# Side-chain changes in a minibinder against 4a-hydroxytetrahydrobiopterin dehydratase

The target, a bacterial 4a-hydroxytetrahydrobiopterin dehydratase: MKDALPWAEDGAGLHKTFVFDDFKAAIGFTVEVARLAEDADHHPDIDLRWNKVTLTLVTHSAGNKITEKDRSLADRIDKIPAETVALRTQGVFTLDWTA

The starting design, a 94-residue minibinder: SFKAVLEKIVQRIAENAEKLKEMADYIKNNEEAAAGDEELSAALDEKREKLLDYLEVMIETVEFVLEVYEEKGLPADKLEEYLDLFQKMYDAAQ

Structure prediction before any mutation:
């Protein structure tokens, strides 16, 4: 992935989709995000689909607004080390369910 | 919470298990029809190789999540069942 897109901001919060080589890598990233969230006592909405993790950050207690908690956690998530999340078994593949 | 995230991960493992069962069933159900047809047999072999690759990733993934469950002291029965299921599918597809 050459450059990750910045976090998209709208009325529902900060959003970003992270794309990985496979399911194991996406799971590793998701676990690390959960660790950061627990440390920050602030939890993103996590949508995990095979090799893709979509995160949404918003502060519900502030009236569903983006706060510094959201921005701080987003920054920490962007800095998760590559070796923490990148466990490759083989090249890149997309799961194909069609017969 | 951290536990809630792990439950979401197990849910995705379960969904992937159902999809891999469908793929394995497709291959099994078409083996006899492909016998003696080089083109059909080659196509099934390609799907089998992909199934084995997916299963390797799933086995490694469940093994990783089991380590996280052990670290947190969480009961791992469901994950052990998925690991057994994926290993059996892998052995059957070889």
């Amino acid at each position: 992935m050459k450059d990750a897109l910045p976090w998209a901001e709208d009325g529902a919060g900060l959003h970003k989709t992270f794309v990985f080589d496979d399911f194991k890598a996406a799971i590793g990233f998701t676990v690390e995000v959960a660790r950061l969230a627990e440390d920050a006592d602030h939890h993103p909405d996590i949508d995990l689909r095979w090799n893709k993790v979509t995160l949404t950050l918003v502060t519900h207690s502030a009236g569903n607004k983006i706060t510094e908690k959201d921005r701080s956690l987003a920054d920490r998530i962007d800095k998760i080390p590559a070796e923490t999340v990148a466990l490759r078994t083989q090249g890149v593949f997309t799961l194909d369910w069609t017969a | 919470s951290f536990k809630a995230v792990l439950e979401k991960i197990v849910q995705r493992i379960a969904e992937n298990a159902e999809k891999l069962k469908e793929m394995a069933d497709y291959i099994k159900n078409n083996e006899e029809a492909a016998a003696g047809d080089e083109e059909l047999s080659a196509a099934l072999d390609e799907k089998r190789e992909k199934l084995l690759d997916y299963l390797e990733v799933m086995i490694e993934t469940v093994e990783f999540v089991l380590e996280v469950y052990e670290e947190k002291g969480l009961p791992a029965d469901k994950l052990e069942e998925y690991l057994d299921l994926f290993q059996k599918m892998y052995d059957a597809a070889q």

Two binder helices lay across the site. At its center, a target helix offered the largely nonpolar surface of Phe23, Ile27, Gly28, Val31 and Ala34. Around it sat the target's charged Asp22, Lys24, Arg35 and Glu38, a strand bearing Ile46, Leu48 and Arg49, the loop residue Trp50, and a tail running from Phe93 to Ala99.

All structures and binding effects described here were computed, and none was measured. Each trial altered the incumbent, the best design up to that point, and was compared with it. Every change was made in the binder.

## Trial 1: arginine 12 to tyrosine, lysine 50 to isoleucine, valine 57 to aspartate

This combination ranked worse than the starting design. The binder's Tyr12 kept arginine's neighbors, but its hydrogen bond to the target backbone moved from Leu48 to Trp50. Binder position 50 lost a marginal contact. The new Asp57 bonded to the backbone of target Phe23 and Lys24, but placed a negative charge beside target Asp22. That repulsion may have been costly, although the three changes were not separated.

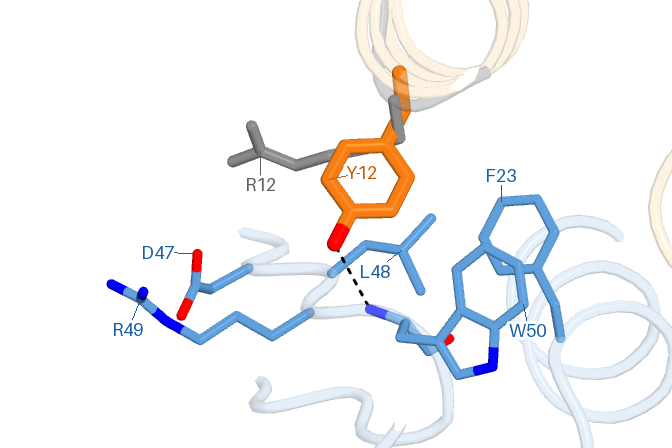
Arginine 12 to tyrosine, with the old side chain in gray, the new one in orange, and target residues including Phe23, Leu48, Arg49 and Trp50 in blue. These views use one predicted model apiece and draw its polar contacts as dashes; the text goes by what most predictions agree on, which may be fewer bonds.

## Trial 2: threonine 61 to phenylalanine

Predicted affinity was far lower with phenylalanine. The binder's Thr61 had nestled against target Phe23, Lys24 and Ile27. The variant could not be placed reliably, leaving its contacts unknown, but a large ring probably did not fit a space suited to threonine.

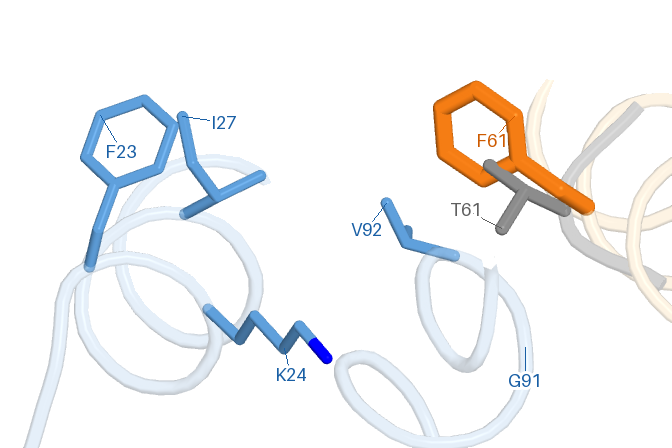
Threonine 61 to phenylalanine, beside target Phe23, Lys24 and Ile27.

## Trial 3: arginine 12 to glutamate

The charge reversal ranked far worse. The binder's Arg12 had touched target Phe23 and hydrogen-bonded to the backbone of target Leu48, while lying close to the positive charge of target Arg49. Glutamate could in principle have turned that repulsion into attraction, yet no dependable binding arrangement emerged to explain the result.

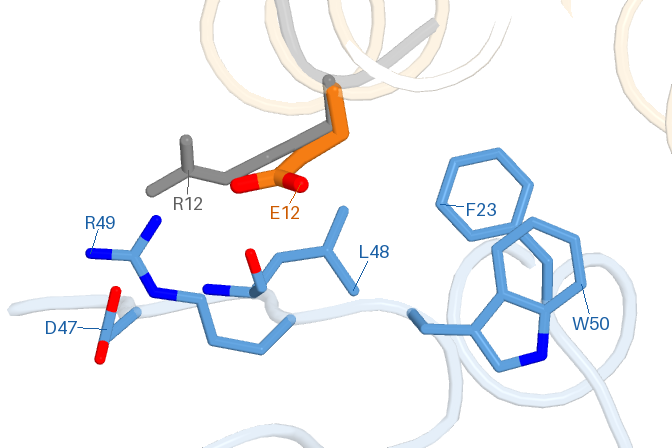
Arginine 12 to glutamate, overlaid on the incumbent's pose near target Phe23, Leu48 and Arg49.

## Trial 4: lysine 47 to arginine

This change was expected to hurt binding greatly. The binder's Lys47 had donated a hydrogen bond to the backbone of target Thr98. Arginine keeps the charge and can donate such bonds too, so the old contact did not explain why the variant's placement became uncertain.

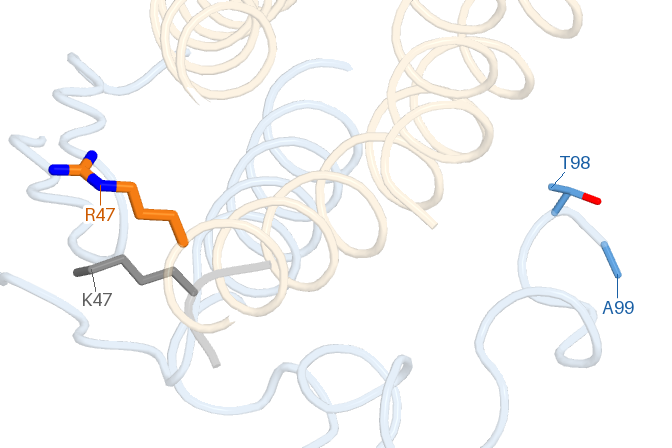
Lysine 47 to arginine, with target Thr98 and Ala99.

## Trial 5: asparagine 16 to proline, leucine 20 to lysine, tyrosine 54 to glutamine

Together these ranked far worse, with no trustworthy model of the complex. The binder's Asn16 had rested against target Trp50, its Leu20 against target Trp97, and its Tyr54 along the target's tail. Proline tends to break helices, and the other changes made nonpolar surfaces polar, so any of them could have contributed.

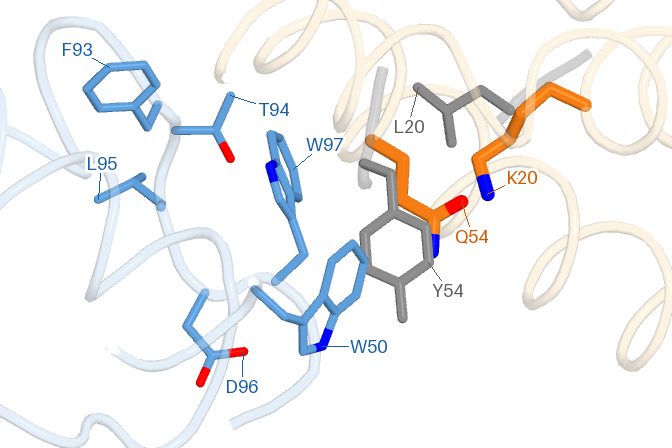
Tyrosine 54 to glutamine and leucine 20 to lysine, among target Trp50, Phe93, Leu95 and Trp97.

## Trial 6: lysine 8 to arginine, lysine 19 to glutamate, glutamate 60 to leucine

Predicted affinity fell steeply, and the binder had no well-defined position. Its Lys8 had formed a salt bridge with target Asp45, its Glu60 another with target Lys24, and its Lys19 had touched target Trp97. Leucine cannot form a salt bridge, which offered one possible cause.

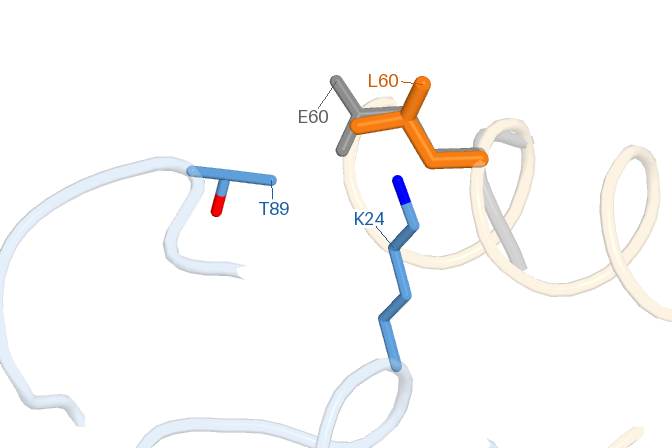
Glutamate 60 to leucine, superimposed on the incumbent's pose beside target Lys24 and Thr89.

## Trial 7: phenylalanine 64 to aspartate

Aspartate ranked far worse. The binder's Phe64 had covered target Ile27, Gly28 and Val31, where glycine's lack of a side chain leaves room for a ring. No reliable complex was obtained, plausibly because a short, charged group covers this patch poorly and is costly to remove from water.

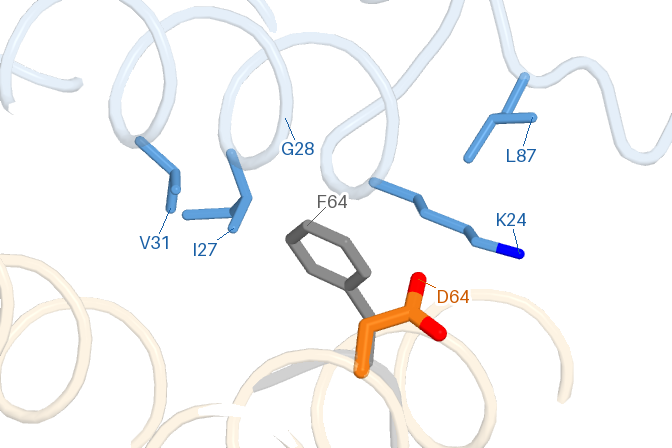
Phenylalanine 64 to aspartate, overlaid on the incumbent's pose at target Ile27, Gly28 and Val31.

## Trial 8: asparagine 16 to proline, aspartate 53 to asparagine, phenylalanine 64 to histidine

The variant had far lower predicted affinity, and its contacts could not be assigned. The binder's Asp53 had made no lasting contact, so suspicion fell more on the proline within the first helix and the polar histidine facing the target's nonpolar patch. Neither was tested alone.

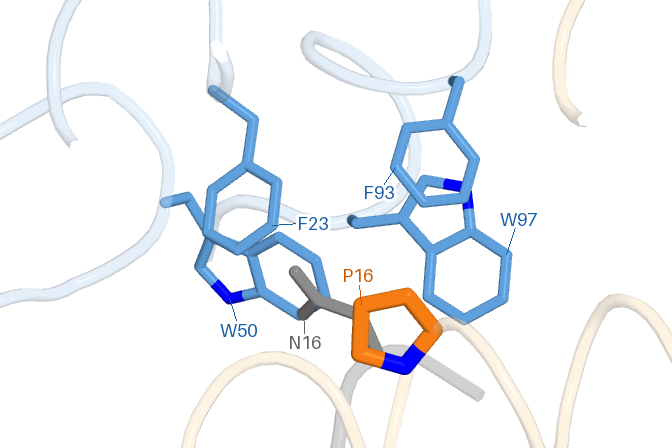
Asparagine 16 to proline, with target Phe23, Trp50, Phe93 and Trp97.

## Trial 9: isoleucine 13 to valine

Shortening this side chain by one carbon was expected to hurt severely. The binder's Ile13 had leaned on target Phe23. Valine may have left a gap there, though so small a difference hardly accounted for the loss of a clear binding mode.

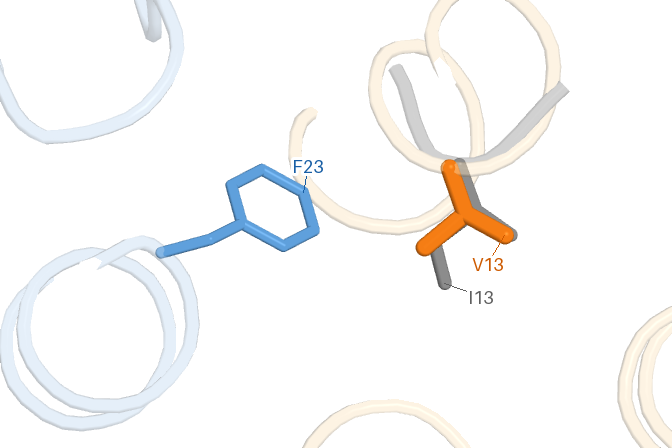
Isoleucine 13 to valine, placed on the incumbent's pose next to target Phe23.

## Trial 10: tyrosine 54 to threonine

The threonine variant ranked far worse and could not be positioned with confidence. The binder's Tyr54 had lain against target Phe93, Thr94 and Leu95, with hydrogen bonds to the target backbone at Thr94 and Asp96. Threonine retains a hydroxyl but probably lacked the reach and broad surface of the ring.

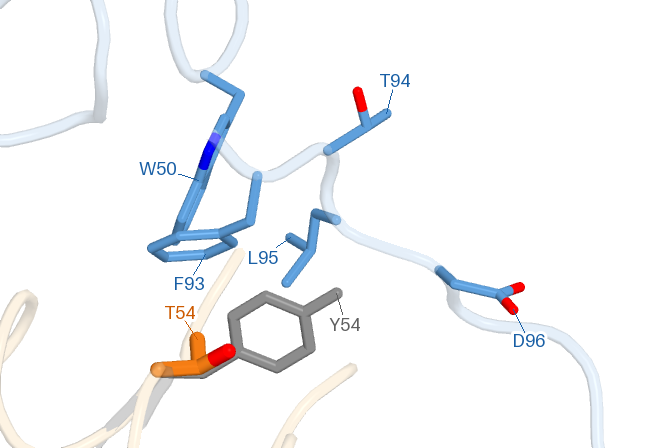
Tyrosine 54 to threonine, overlaid on the incumbent's pose by target Trp50 and Phe93 through Asp96.

## Trial 11: phenylalanine 2 to histidine, methionine 23 to asparagine, tyrosine 54 to histidine

These changes left predicted affinity far lower and the complex uncertain. The binder's Phe2 had met the target helix and its Tyr54 the tail, while its Met23 had no stable target contact. Histidine, smaller and more polar, may have been a poor substitute for either ring.

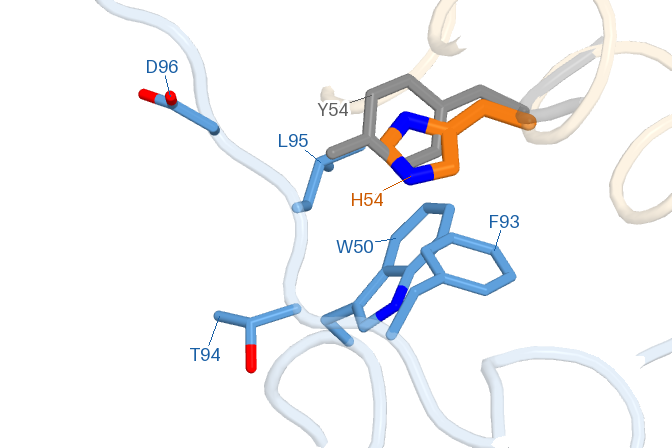
Tyrosine 54 to histidine, superimposed on the incumbent's pose near target Trp50 and Phe93 through Asp96.

## Trial 12: phenylalanine 2 to histidine

Alone, this change also ranked far worse, so it did not need its partners from trial 11 to do harm. The binder's Phe2 had spanned target Val31, Ala34, Arg35 and Glu38. Histidine gave no credible bound structure, suggesting that this surface, including the carbon stems of its charged residues, preferred a nonpolar ring.

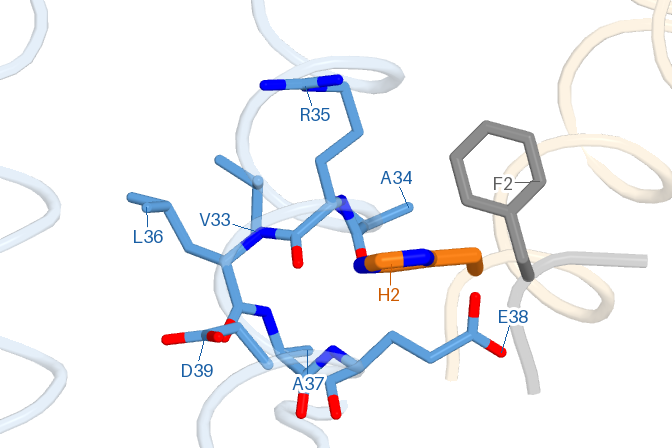
Phenylalanine 2 to histidine, laid over the incumbent's pose at target Ala34, Arg35 and Glu38.

## Trial 13: lysine 19 to glutamate, methionine 23 to glutamine, glutamate 60 to proline

This set was expected to hurt greatly, and the starting design remained the incumbent. Proline at binder position 60 removed the charge that had paired with target Lys24 and may have distorted the second helix. With no reliable structure, its effect could not be separated from the other two.

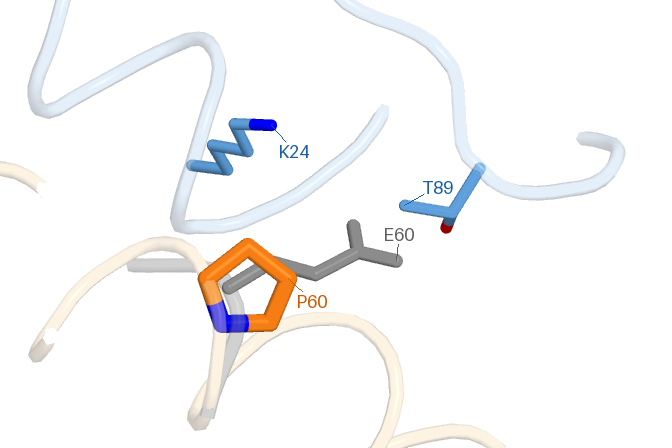
Glutamate 60 to proline, overlaid on the incumbent's pose with target Lys24 and Thr89.

## Trial 14: valine 57 to asparagine

Asparagine ranked better, and this design became the incumbent. The binder's Val57 had simply touched target Asp22 and Phe93. Its replacement hydrogen-bonded to target Asp22 and to the backbone of target Phe23 and Lys24. Contacts along the tail shifted too: binder Lys19 left target Trp97 and joined binder Leu20 at target Leu95, while binder Tyr26 reached Trp97.

The target's Phe23 and Lys24 begin a helix, where backbone NH groups often lack partners. Aspartate had reached the same backbone in trial 1, but a neutral amide could do so without repelling Asp22, which probably made it the better fit.

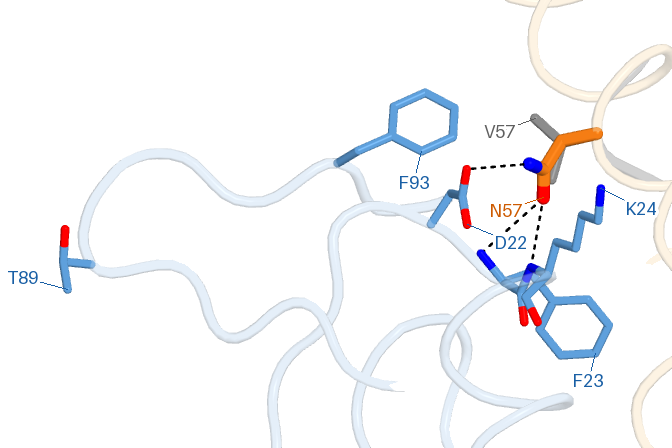
Valine 57 to asparagine, with target Asp22, Phe23, Lys24 and Phe93.

## Trial 15: phenylalanine 2 to asparagine, lysine 19 to leucine, lysine 72 to arginine

Against the new incumbent, predicted affinity was far lower, with no settled placement. The binder's Lys19 had touched target Leu95, and its Lys72 had formed a salt bridge with target Glu38. Losing the binder's Phe2 ring was a plausible cause given trial 12, but the other changes may have mattered too.

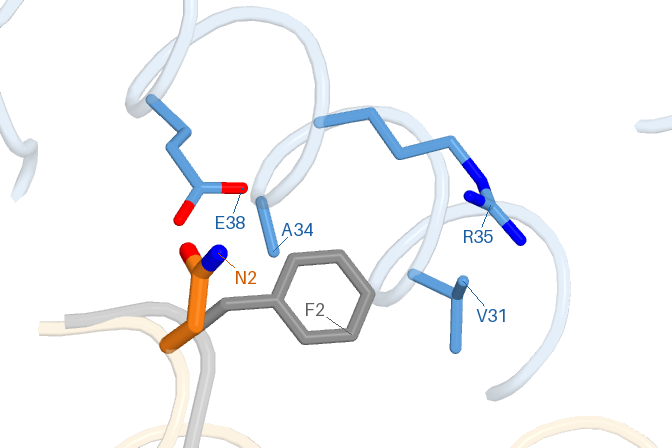
Phenylalanine 2 to asparagine, set on the incumbent's pose beside target Val31, Ala34, Arg35 and Glu38.

## Trial 16: lysine 72 to tyrosine

Tyrosine ranked far worse. The salt bridge to target Glu38 disappeared, and the new ring only grazed target Arg35. Binder Val68 gained contact with target Val31, but binder Tyr54 and Met58 left target Trp50, and binder Asn57 lost its bond to the backbone of target Phe23. The charge pair may have helped hold the whole second helix in place.

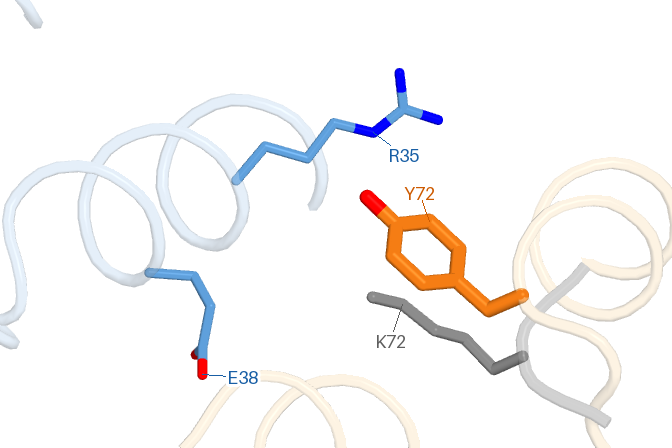
Lysine 72 to tyrosine, near target Arg35 and Glu38.

## Trial 17: arginine 12 to glutamate, lysine 19 to glutamate, phenylalanine 64 to tyrosine

Predicted affinity was higher, and all three changes were kept alongside Asn57. Where the binder's Arg12 had faced a like charge, Glu12 formed a salt bridge with target Arg49, and its backbone partner switched from target Leu48 to Trp50. Binder position 19 left target Leu95 to hydrogen-bond with Trp50, which also gained a bond from binder Asn16 and contact with binder Leu20. The binder's Tyr64 covered the same patch as phenylalanine had.

No single change could take the credit. Glu12 alone had ranked far worse in trial 3, and Glu19 had appeared in two poorly ranked combinations. The value of Glu12 therefore seemed to depend on Asn57, the accompanying changes, or both.

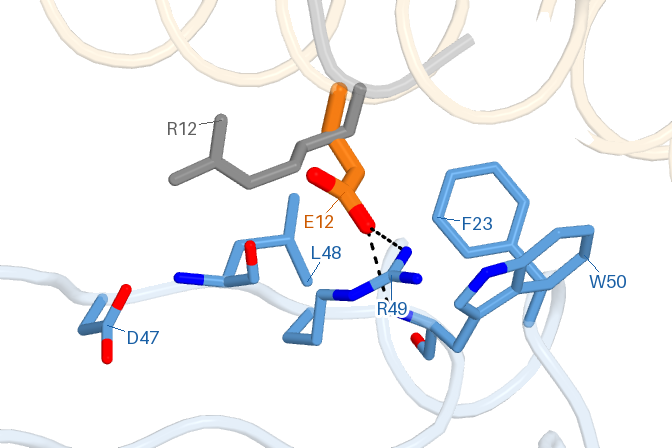
Arginine 12 to glutamate, among target Phe23, Leu48, Arg49 and Trp50.

## The final design

The design from trial 17 was the best overall and ranked far better than the start. It carried Glu12, Glu19, Asn57 and Tyr64, and its interface was predicted with confidence.

Its sequence: SFKAVLEKIVQEIAENAEELKEMADYIKNNEEAAAGDEELSAALDEKREKLLDYLENMIETVEYVLEVYEEKGLPADKLEEYLDLFQKMYDAAQ

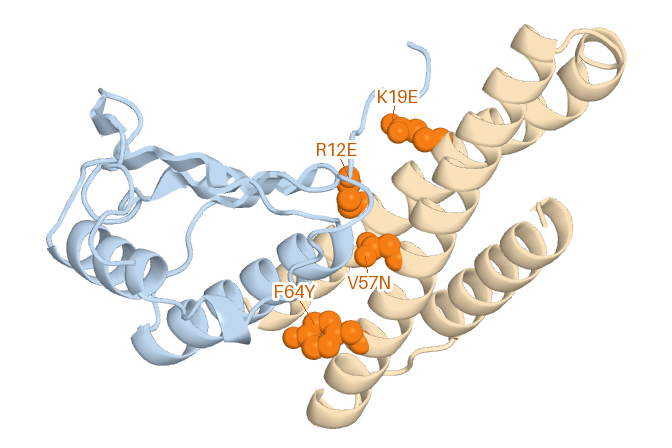
The final complex, with the target in pale blue, the binder in pale orange, and side chains that differ from the start as orange spheres.

## What this target wants from a binder

The predictions favored close, largely nonpolar coverage of the target helix: phenylalanine at binder position 2, isoleucine at 13, a compact threonine at 61, and phenylalanine or tyrosine at 64. Tyrosine was preferred at 54, against target Phe93.

Around this core, they favored matched polar groups: a neutral asparagine at 57 beside target Asp22, and lysine at 72 opposite target Glu38. Glutamates at 12 and 19, facing target Arg49 and Trp50, were favored only together with Asn57 and Tyr64. Lysine was preferred to arginine at 47, and glutamate remained at 60 near target Lys24, though it was never changed alone.

The predictions argued against histidine at 2, aspartate at 64, shorter side chains at 13 and 54, and bulky rings at 61 and 72. Prolines within the helices and a negative charge at 57 also looked unfavorable, on the weaker evidence of combined changes.